Designing a minibinder against a PAS domain-containing protein from Cyanophyceae

The surface that the binder covers on this target, a PAS domain-containing protein from Cyanophyceae, is assembled from helices, strands and loops. It includes small nonpolar side chains, exposed backbone, and a helical stretch bearing polar and positively charged residues. The starting binder is an 83-residue miniprotein that lays two helices across it.

Target sequence: MPINSNKFAENTGELTIQLEAMCRRLENLYIRAKEPAWSPAELLAESFRELSCSLEEIYVAIEELRQQNEELAAARFLVEQERQRYQDLFELAPDGYFVTNAAGVILEANRAAVNLLNAAPEYLVGKPLVLFVERGDRSSFRSQLNRLCYQIDRLQNWQVRIQPHKWEPYDALLTATVVRDRQGTASHLRICLRQTDEQQVAIGS

Starting binder sequence: MSEEERRRKIALKEEEKGQFLRHSRRFLRGAERRIERARRRARRGGGADAELVARRERRLRELREDHAPVLAEYDAALRELRQ

Co-folded model of the target and the binder:
Amino acid sequence: MPINSNKFAENTGELTIQLEAMCRRLENLYIRAKEPAWSPAELLAESFRELSCSLEEIYVAIEELRQQNEELAAARFLVEQERQRYQDLFELAPDGYFVTNAAGVILEANRAAVNLLNAAPEYLVGKPLVLFVERGDRSSFRSQLNRLCYQIDRLQNWQVRIQPHKWEPYDALLTATVVRDRQGTASHLRICLRQTDEQQVAIGS
Amino acid sequence: MSEEERRRKIALKEEEKGQFLRHSRRFLRGAERRIERARRRARRGGGADAELVARRERRLRELREDHAPVLAEYDAALRELRQ
């Protein structure tokens, strides 16, 4: 369960209010202790009763905070486990998968993408993906990325000719989606690439 | 092609170039900042940090060389549309 920062702040605010109320009760008792109408024995008895009550309230609050902290820690652990699981699935996915910025500069590439482009991840990160598109298709590719950022949310099974590093070009199918920030501006592109068998072996030929 | 259609294509291509420039510069500036942090560590540390700095400087130079042709292709496309 994700941490709700609003709920945490509300709980802390409630504890602060409780503490202020306890302090006011203690301050009022101190002021009453200066009044001549109170006997020393009555004042002492009320002081111990108020102190005992305040300590019990503090112990309950401490236990509630401890339990909330434990629940928060457990929730954080579960979130991190899910994040790591999704990262592992990304690396092992059978299709080539890229994360780029809105202009198509590669930020991440999975293992299959490395193999499809014949380039190590450190060679890929920071390069515009368009450099791996065969020259004749580059203008169309740039226009489609722009459409994805501004006009449509998805490109599906778009055929593109890929120029991998040091290998011969091949035909591939590209599927892409845009991730938008809270203002609706394109933040990242998620691009899936699959080599087609048609360029290597003619079916039925 | 109508004059209105040509003007629209020019404006779209200029927007595409502008978006690429903004994101390209943001990425490259990030790489530069990482190099500067590594340089500061290398002044305090040993030779392993200095080799890391050299690798990152070489990589940044390569990335600038990769980004420049994309801009040139935008400029060529705009020249063709404006003629």

Every structure and binding outcome here is a computed prediction, and none comes from an experiment. Substitutions are always in the binder, and all residues numbered above 100 belong to the target. Each mutant is made from the running best and compared with it, beginning with the starting design.

If you try p.Ala77Glu in the binder, what outcome for binding would you anticipate?

Result: A predicted improvement. Ala77, on the binder's second helix, has no lasting contact with the target. Glutamate reaches far enough to form a hydrogen bond with the target's Ser139 and a salt bridge with Arg142. The gain plausibly comes from placing a negative charge beside a positive one at a previously unused position. This mutant becomes the running best.

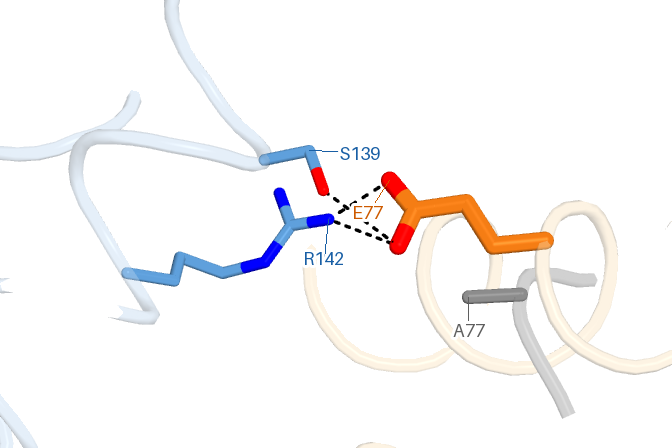
The p.Ala77Glu substitution near target Ser139 and Arg142, with the old side chain gray, the new one orange and target residues blue. The close-ups each come from a single predicted structure, whose polar contacts are dashed; the discussion ignores those that don't recur across predictions.

Would the p.Phe20Asp + p.Phe27Leu + p.Glu73Arg + p.Glu77Asp mutant be predicted to bind more weakly than the running best, or more strongly?

Result: Far more weakly in the model, which cannot place the binder reliably. In the running best, Phe20 rests on the target's Ala103 and Pro128, and Phe27 on Val105, Leu107 and Gly126. Glu73 pairs with Arg135, Arg138 and Arg142, while Glu77 reaches Ser139 and Arg142. Losing aromatic bulk, reversing a charge beside arginines and shortening an acid could each hurt, but their effects cannot be separated here.

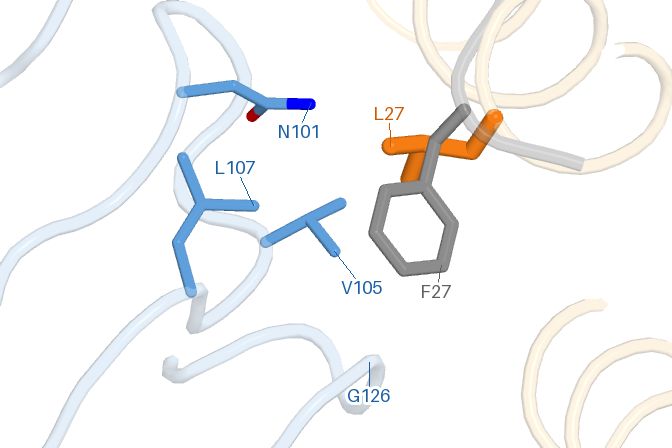
The p.Phe27Leu substitution, overlaid on the earlier design's pose, with target Asn101, Val105, Leu107 and Gly126.

In which direction does p.Gln19His + p.His23Phe + p.Pro69Glu + p.Gln83Ser push predicted binding?

Result: Upward. His19 keeps the hydrogen bond and packing that glutamine has with the target's Tyr150, and adds a hydrogen bond to the backbone of Ala102 and contact with Ala102, Ala103 and Cys149. Phe23 covers Ala102 and Ala103, as histidine does, and extends to Asn101. Where Pro69 makes no persistent contact, Glu69 lies against Leu131 and forms salt bridges with Arg135 and Arg138. Position 83, in a loop, stays out of the interface.

Elsewhere, binder Arg22 gains a hydrogen bond to Tyr150 and Val70 gains contact with Leu131, while Arg59 loses its bond to the Val125 backbone. A closer fit of the rings over the target's alanine loop may help, though no single substitution can claim the gain. All four are carried forward in the new running best.

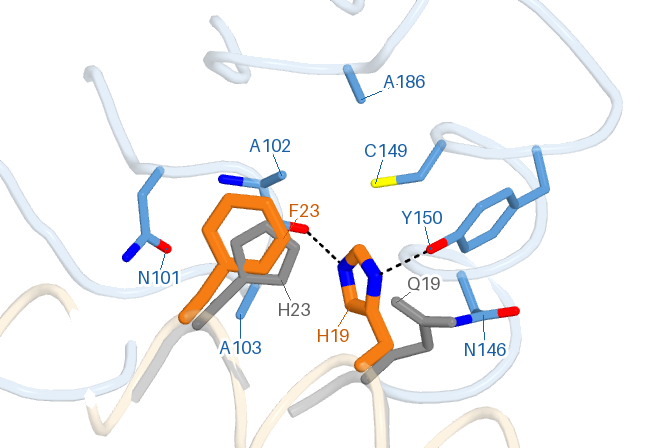
The p.Gln19His and p.His23Phe substitutions with target residues including Asn101, Ala102, Ala103, Cys149 and Tyr150.

What would you expect for binding from p.Lys13Arg + p.Glu16Ala + p.Leu63Ile + p.Asp66Asn?

Result: A large predicted decline, with no dependable bound arrangement. Beforehand, Lys13 hydrogen bonds to the target's Ser139 and Ser143, and Glu16 engages Ser143 and Asn146. Leu63 sits on Gly126 and Lys127, and Asp66 pairs with Lys127 while touching Leu131. Most of these changes look conservative, but alanine removes a polar side chain and asparagine removes a charge, and either could contribute. The mutant is set aside.

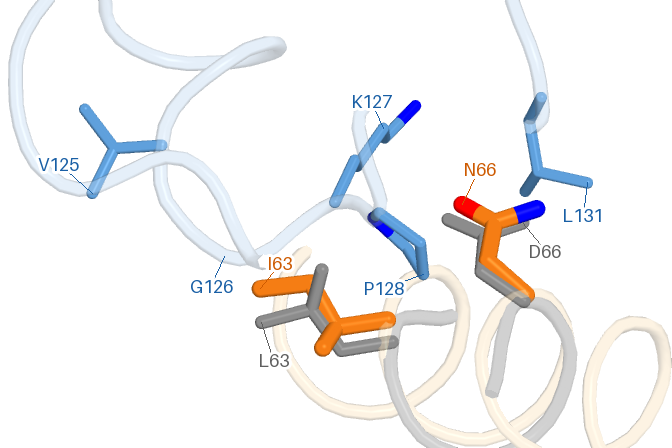
The p.Asp66Asn and p.Leu63Ile substitutions with target Val125, Gly126, Lys127, Pro128 and Leu131.

Is p.Arg22Met + p.Asp66Phe + p.Glu69Asn + p.Glu73Val expected to bind more weakly than the running best, or more strongly?

Result: Much more weakly, by prediction, and its position on the target is uncertain. The substitutions remove the acids that pair with the target's Lys127, Arg135, Arg138 and Arg142, along with the arginine that bonds to Tyr150. Stripping so much negative charge from the second helix is a likely cause, although the new side chains may also fit poorly. None is kept.

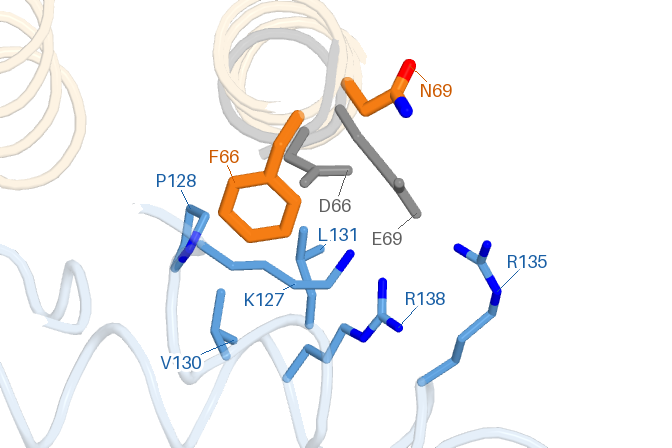
The p.Asp66Phe and p.Glu69Asn substitutions, overlaid on the earlier design's pose, near target Lys127, Leu131, Arg135 and Arg138.

In which direction does p.Glu73Gln move modelled binding?

Result: Nowhere; it stays about level. The salt bridges to the target's Arg135, Arg138 and Arg142 give way to a hydrogen bond with Arg142, and binder Lys13 loses its bond to Ser143. A neutral polar group of similar shape apparently suffices, perhaps because Glu69 and Glu77 still supply negative charge nearby. The running best keeps Glu73.

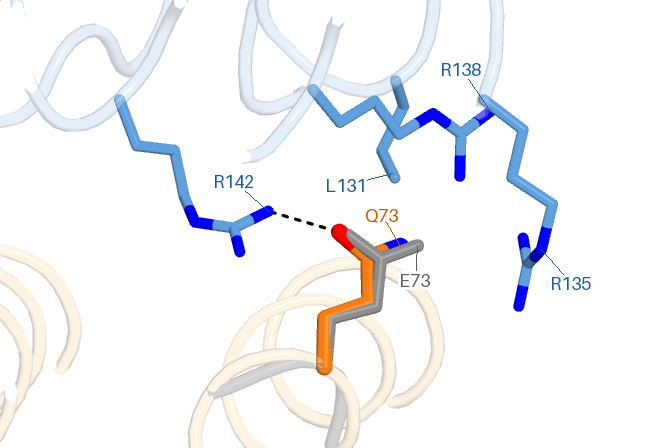
The p.Glu73Gln substitution with target Leu131, Arg135, Arg138 and Arg142.

If you put p.Glu73Tyr into the binder, what outcome would you anticipate?

Result: A steep decline in predicted binding, with no trustworthy placement of the binder. The same salt bridges are forfeited as with glutamine, so lost charge alone seems an insufficient explanation. More likely, the bulky, rigid ring cannot be accommodated among the target's arginines. Glu73 stays.

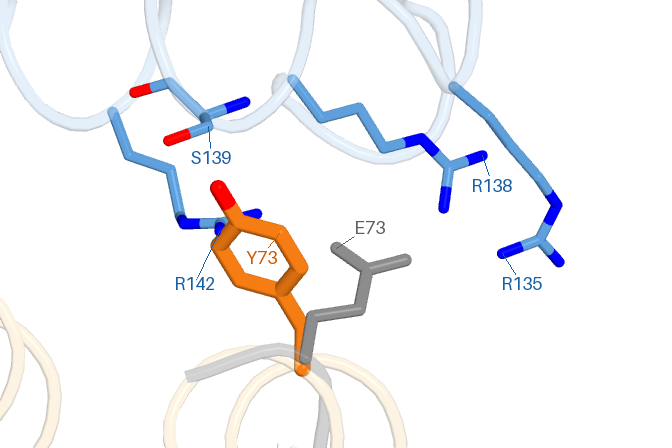
The p.Glu73Tyr substitution, overlaid on the earlier design's pose, with target Arg135, Arg138, Ser139 and Arg142.

Would p.Glu69Arg make computed binding weaker, or stronger?

Result: Probably neither; the two are predicted to be roughly equal. Arg69 gives up the contact with the target's Leu131 and the salt bridges to Arg135 and Arg138, and sits near the similarly charged Lys127. The contacts would suggest a penalty and do not explain this tolerance. Position 69 seems to contribute little, and the running best is unchanged.

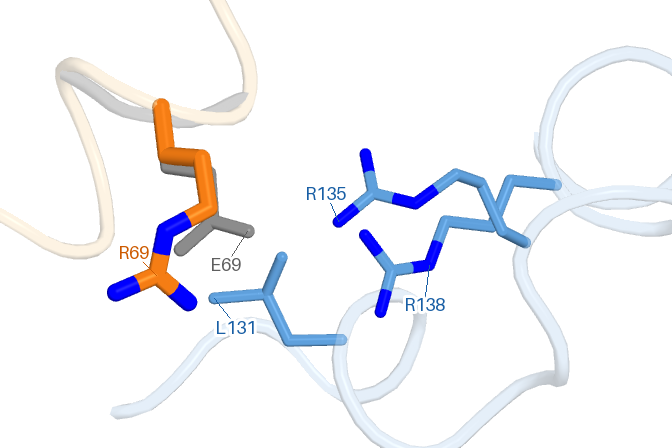
The p.Glu69Arg substitution with target Leu131, Arg135 and Arg138.

Which way does p.Glu16Tyr + p.Glu69Ser + p.Glu73Met + p.Tyr74Phe push predicted binding?

Result: Sharply downward, leaving no reliable model of the complex. In the running best, Glu16 bonds to the target's Ser143, Glu69 and Glu73 pair with its arginine cluster, and Tyr74 leans on Arg142. Because position 69 tolerates even a charge reversal, suspicion falls more on the other changes, without singling one out. The mutant is dropped.

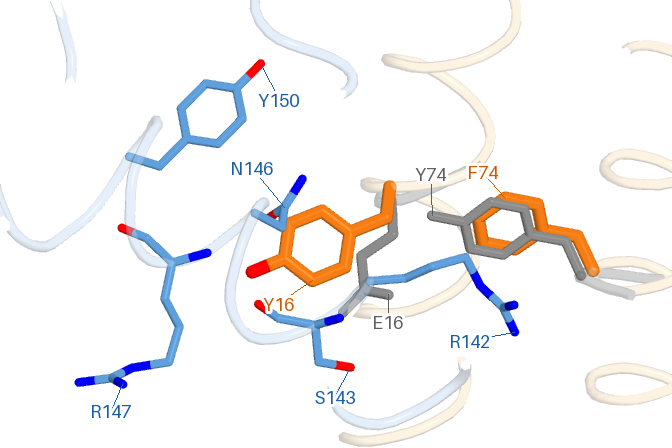
The p.Glu16Tyr and p.Tyr74Phe substitutions, overlaid on the earlier design's pose, near target Arg142, Ser143, Asn146 and Tyr150.

What outcome for binding would you anticipate from p.Glu69Gln?

Result: Essentially no predicted change. Glutamine still lies against the target's Leu131 but forms no salt bridges with Arg135 and Arg138. As with arginine here, those charge pairs appear dispensable, a reminder that a visible salt bridge need not add much to binding. Glu69 is retained.

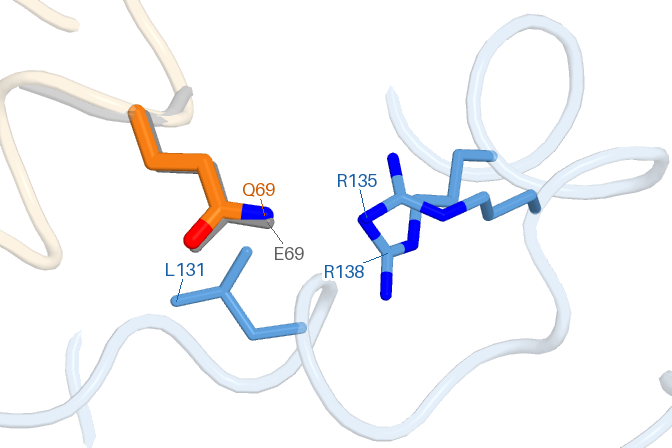
The p.Glu69Gln substitution with target Leu131, Arg135 and Arg138.

Would the p.Arg59Lys mutant be expected to bind more weakly than the running best, or more strongly?

Result: About equally, according to the model. Arg59 donates hydrogen bonds to the backbone of the target's Glu122 and Tyr123 and rests against Tyr123. Lysine keeps those bonds and adds one to the Val125 backbone, but loses the packing and comes close to the positive Lys127. Binder Lys13 also loses its bond to Ser139. Either long hydrogen bond donor seems able to serve this stretch of backbone, and Arg59 stays.

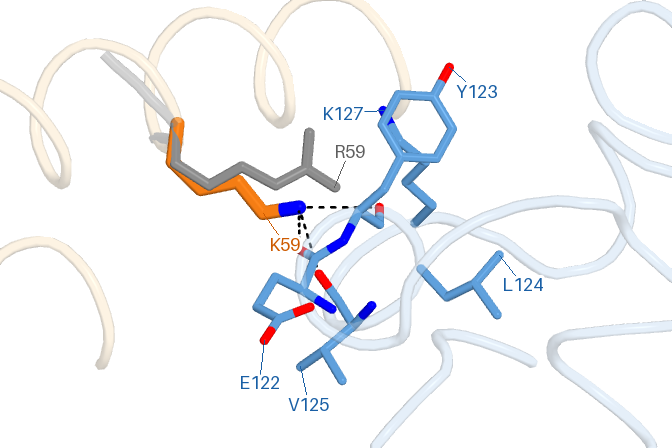
The p.Arg59Lys substitution with target Glu122, Tyr123, Leu124, Val125 and Lys127.

In which direction does p.Glu16Thr + p.His19Glu + p.Phe23His + p.His67Met send computed binding?

Result: Far downward. Thr16 bonds to the target's Asn146 instead of Ser143. Glu19 holds on to Tyr150 but lets go of Ala102, Ala103 and Cys149, and His23 no longer reaches Asn101. His67 nestles against Val105 and Pro128 and bonds to the Gly126 backbone, whereas methionine only grazes them.

Binder Lys13 and Arg22 also lose their hydrogen bonds to the target, and new contacts of Phe27 with Val125 and Glu77 with Ser139 evidently do not compensate. The damage appears spread across both helices, and the mutant is not kept.

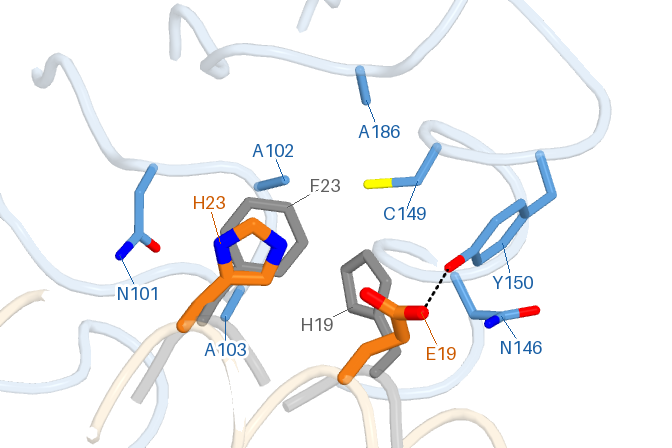
The p.His19Glu and p.Phe23His substitutions with target residues including Asn101, Ala102, Ala103, Cys149 and Tyr150.

If you try p.Asp66Glu, what would you expect to happen to binding?

Result: Virtually nothing, by prediction. The longer acid keeps the salt bridge with the target's Lys127 and the packing against Lys127 and Leu131. The site seems to have room for an extra methylene group without rewarding it. Asp66 remains in the running best.

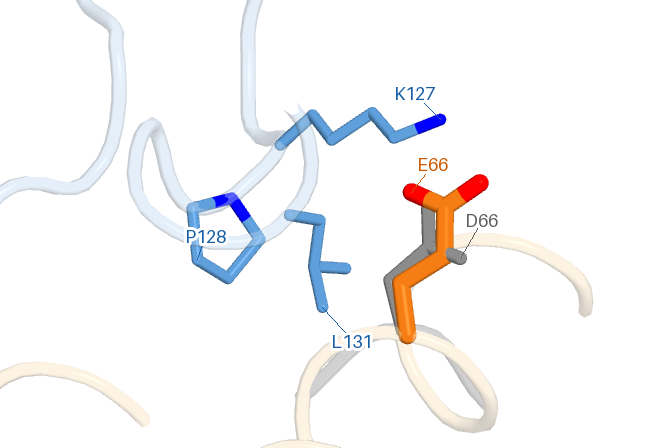
The p.Asp66Glu substitution with target Lys127, Pro128 and Leu131.

Does p.Arg22Val give weaker modelled binding than the running best, or stronger?

Result: Probably neither. Valine cannot make arginine's hydrogen bond to the target's Tyr150 and finds no other stable contact. That bond appears to be worth little, possibly because binder His19 also engages Tyr150. The substitution is not carried forward.

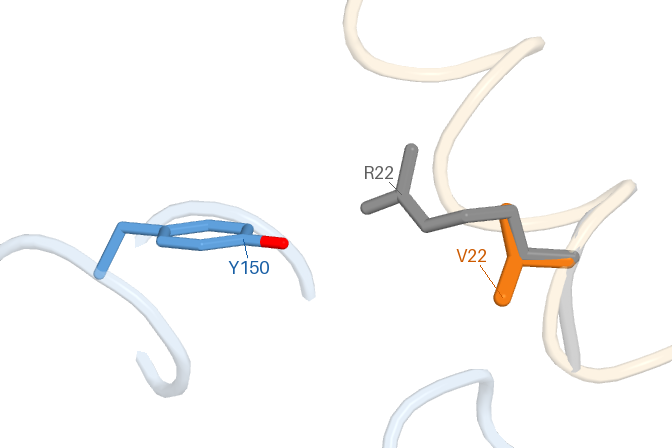
The p.Arg22Val substitution with target Tyr150.

Which way does p.Glu73Lys move predicted binding?

Result: Steeply downward, and the model settles on no convincing complex. Lysine puts a positive charge where glutamate pairs with the target's Arg135, Arg138 and Arg142. Since neutral glutamine is tolerated, repulsion is a likelier cause than the missing salt bridges alone. Unlike position 69, this position does not accept the charge reversal tried, and Glu73 stays.

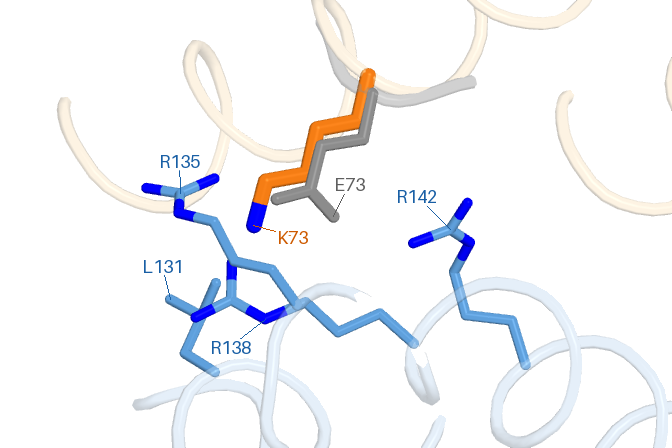
The p.Glu73Lys substitution, overlaid on the earlier design's pose, with target Leu131, Arg135, Arg138 and Arg142.

What would you anticipate for binding with p.Phe20Tyr?

Result: Essentially the same predicted binding. Phe20 presses against the target's Pro128, while tyrosine only brushes Pro128 and Ala103. Binder His19 loses contact with Ala103 and Phe23 with Asn101, but Arg59 regains its bond to the Val125 backbone. These small shifts may offset one another. The running best keeps Phe20.

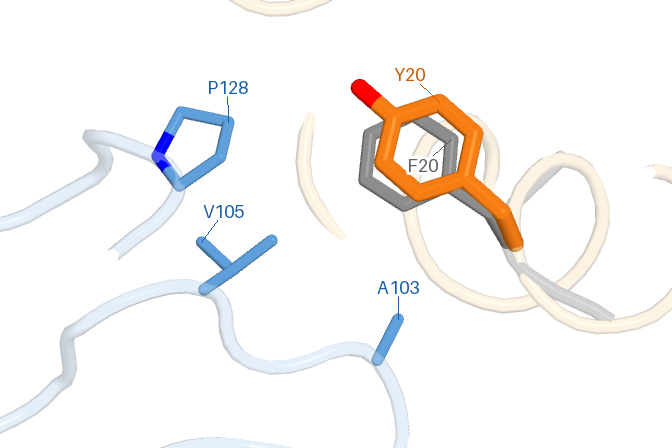
The p.Phe20Tyr substitution with target Ala103, Val105 and Pro128.

Would the p.Glu16Leu mutant be predicted to bind more weakly, or more strongly?

Result: More weakly, the model suggests. Leucine still touches the target's Asn146 but loses glutamate's hydrogen bond and packing with Ser143. Along the same binder helix, Lys13 loses its bond to Ser143, His19 its contact with Cys149, and Arg22 its bond to Tyr150. Glutamate may help seat this helix on a polar surface that suits leucine poorly, and it is retained.

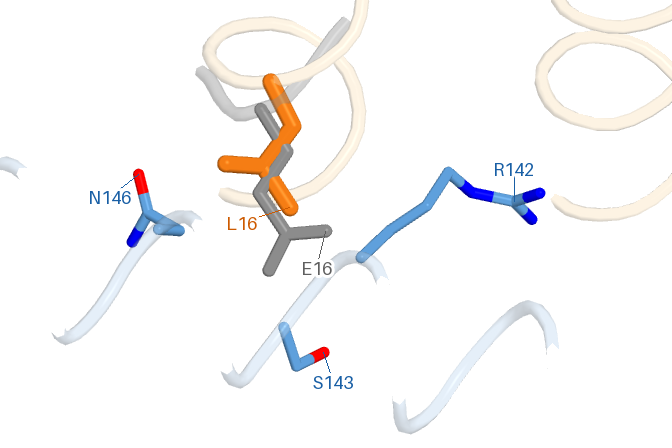
The p.Glu16Leu substitution with target Arg142, Ser143 and Asn146.

In which direction does p.Phe27His + p.Arg59Ile + p.His67Phe + p.Tyr74Phe push expected binding?

Result: A long way down, with no well-defined bound position. A more polar ring replaces Phe27 over the target's Val105, Leu107 and Gly126. The side chains of Ile59 and Phe67 cannot reproduce the hydrogen bonds to the backbone of Glu122, Tyr123 and Gly126, and position 74 loses its hydroxyl near Arg142. Any of these could contribute, and none is kept.

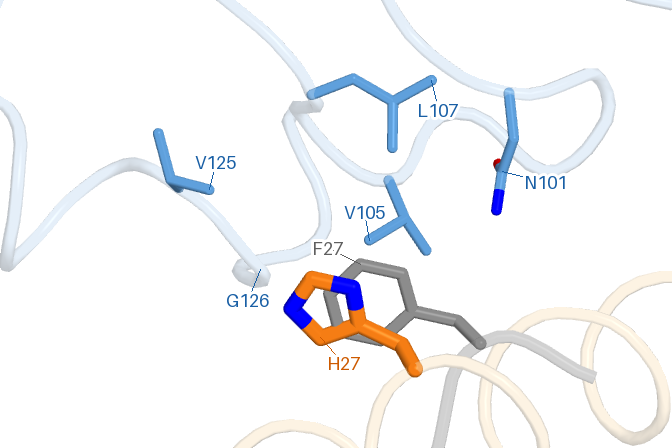
The p.Phe27His substitution with target Asn101, Val105, Leu107, Val125 and Gly126.

The best design overall carries p.Gln19His + p.His23Phe + p.Pro69Glu + p.Ala77Glu + p.Gln83Ser. It is predicted to bind far better than the starting design, and its interface is modelled with confidence.

Final binder sequence: MSEEERRRKIALKEEEKGHFLRFSRRFLRGAERRIERARRRARRGGGADAELVARRERRLRELREDHAEVLAEYDAELRELRS

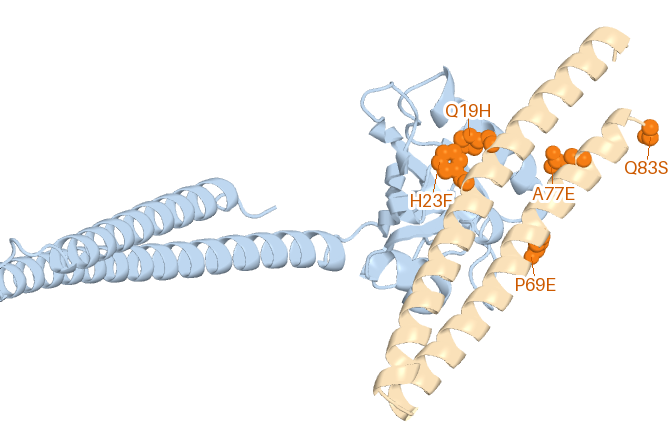
The whole final complex, with the target pale blue, the binder pale orange and side chains that differ from the start as orange spheres.

What does this target want from a binder? The predictions favor an acidic face on the second helix, opposite the target's Arg135, Arg138 and Arg142. Glu77 is the one gain traced to a single substitution, and position 73 does best with glutamate or glutamine. On the first helix, they favor Glu16 beside the target's Ser143 and Asn146.

The favored design also sets His19 and Phe23 over the target's Ala102 and Ala103, an aromatic ring at position 20 by Pro128, and Phe27 on Val105 and Leu107. His67 and either arginine or lysine at position 59 bond to exposed target backbone, and either acid at position 66 pairs with Lys127. The need for these residues is less certain, because the gains and losses involving them come from combined substitutions.

Positions 22 and 69 look comparatively free to vary. The predictions argue against lysine or tyrosine at position 73, leucine at position 16, and combinations that strip away several acids or hydrogen bonding groups at once.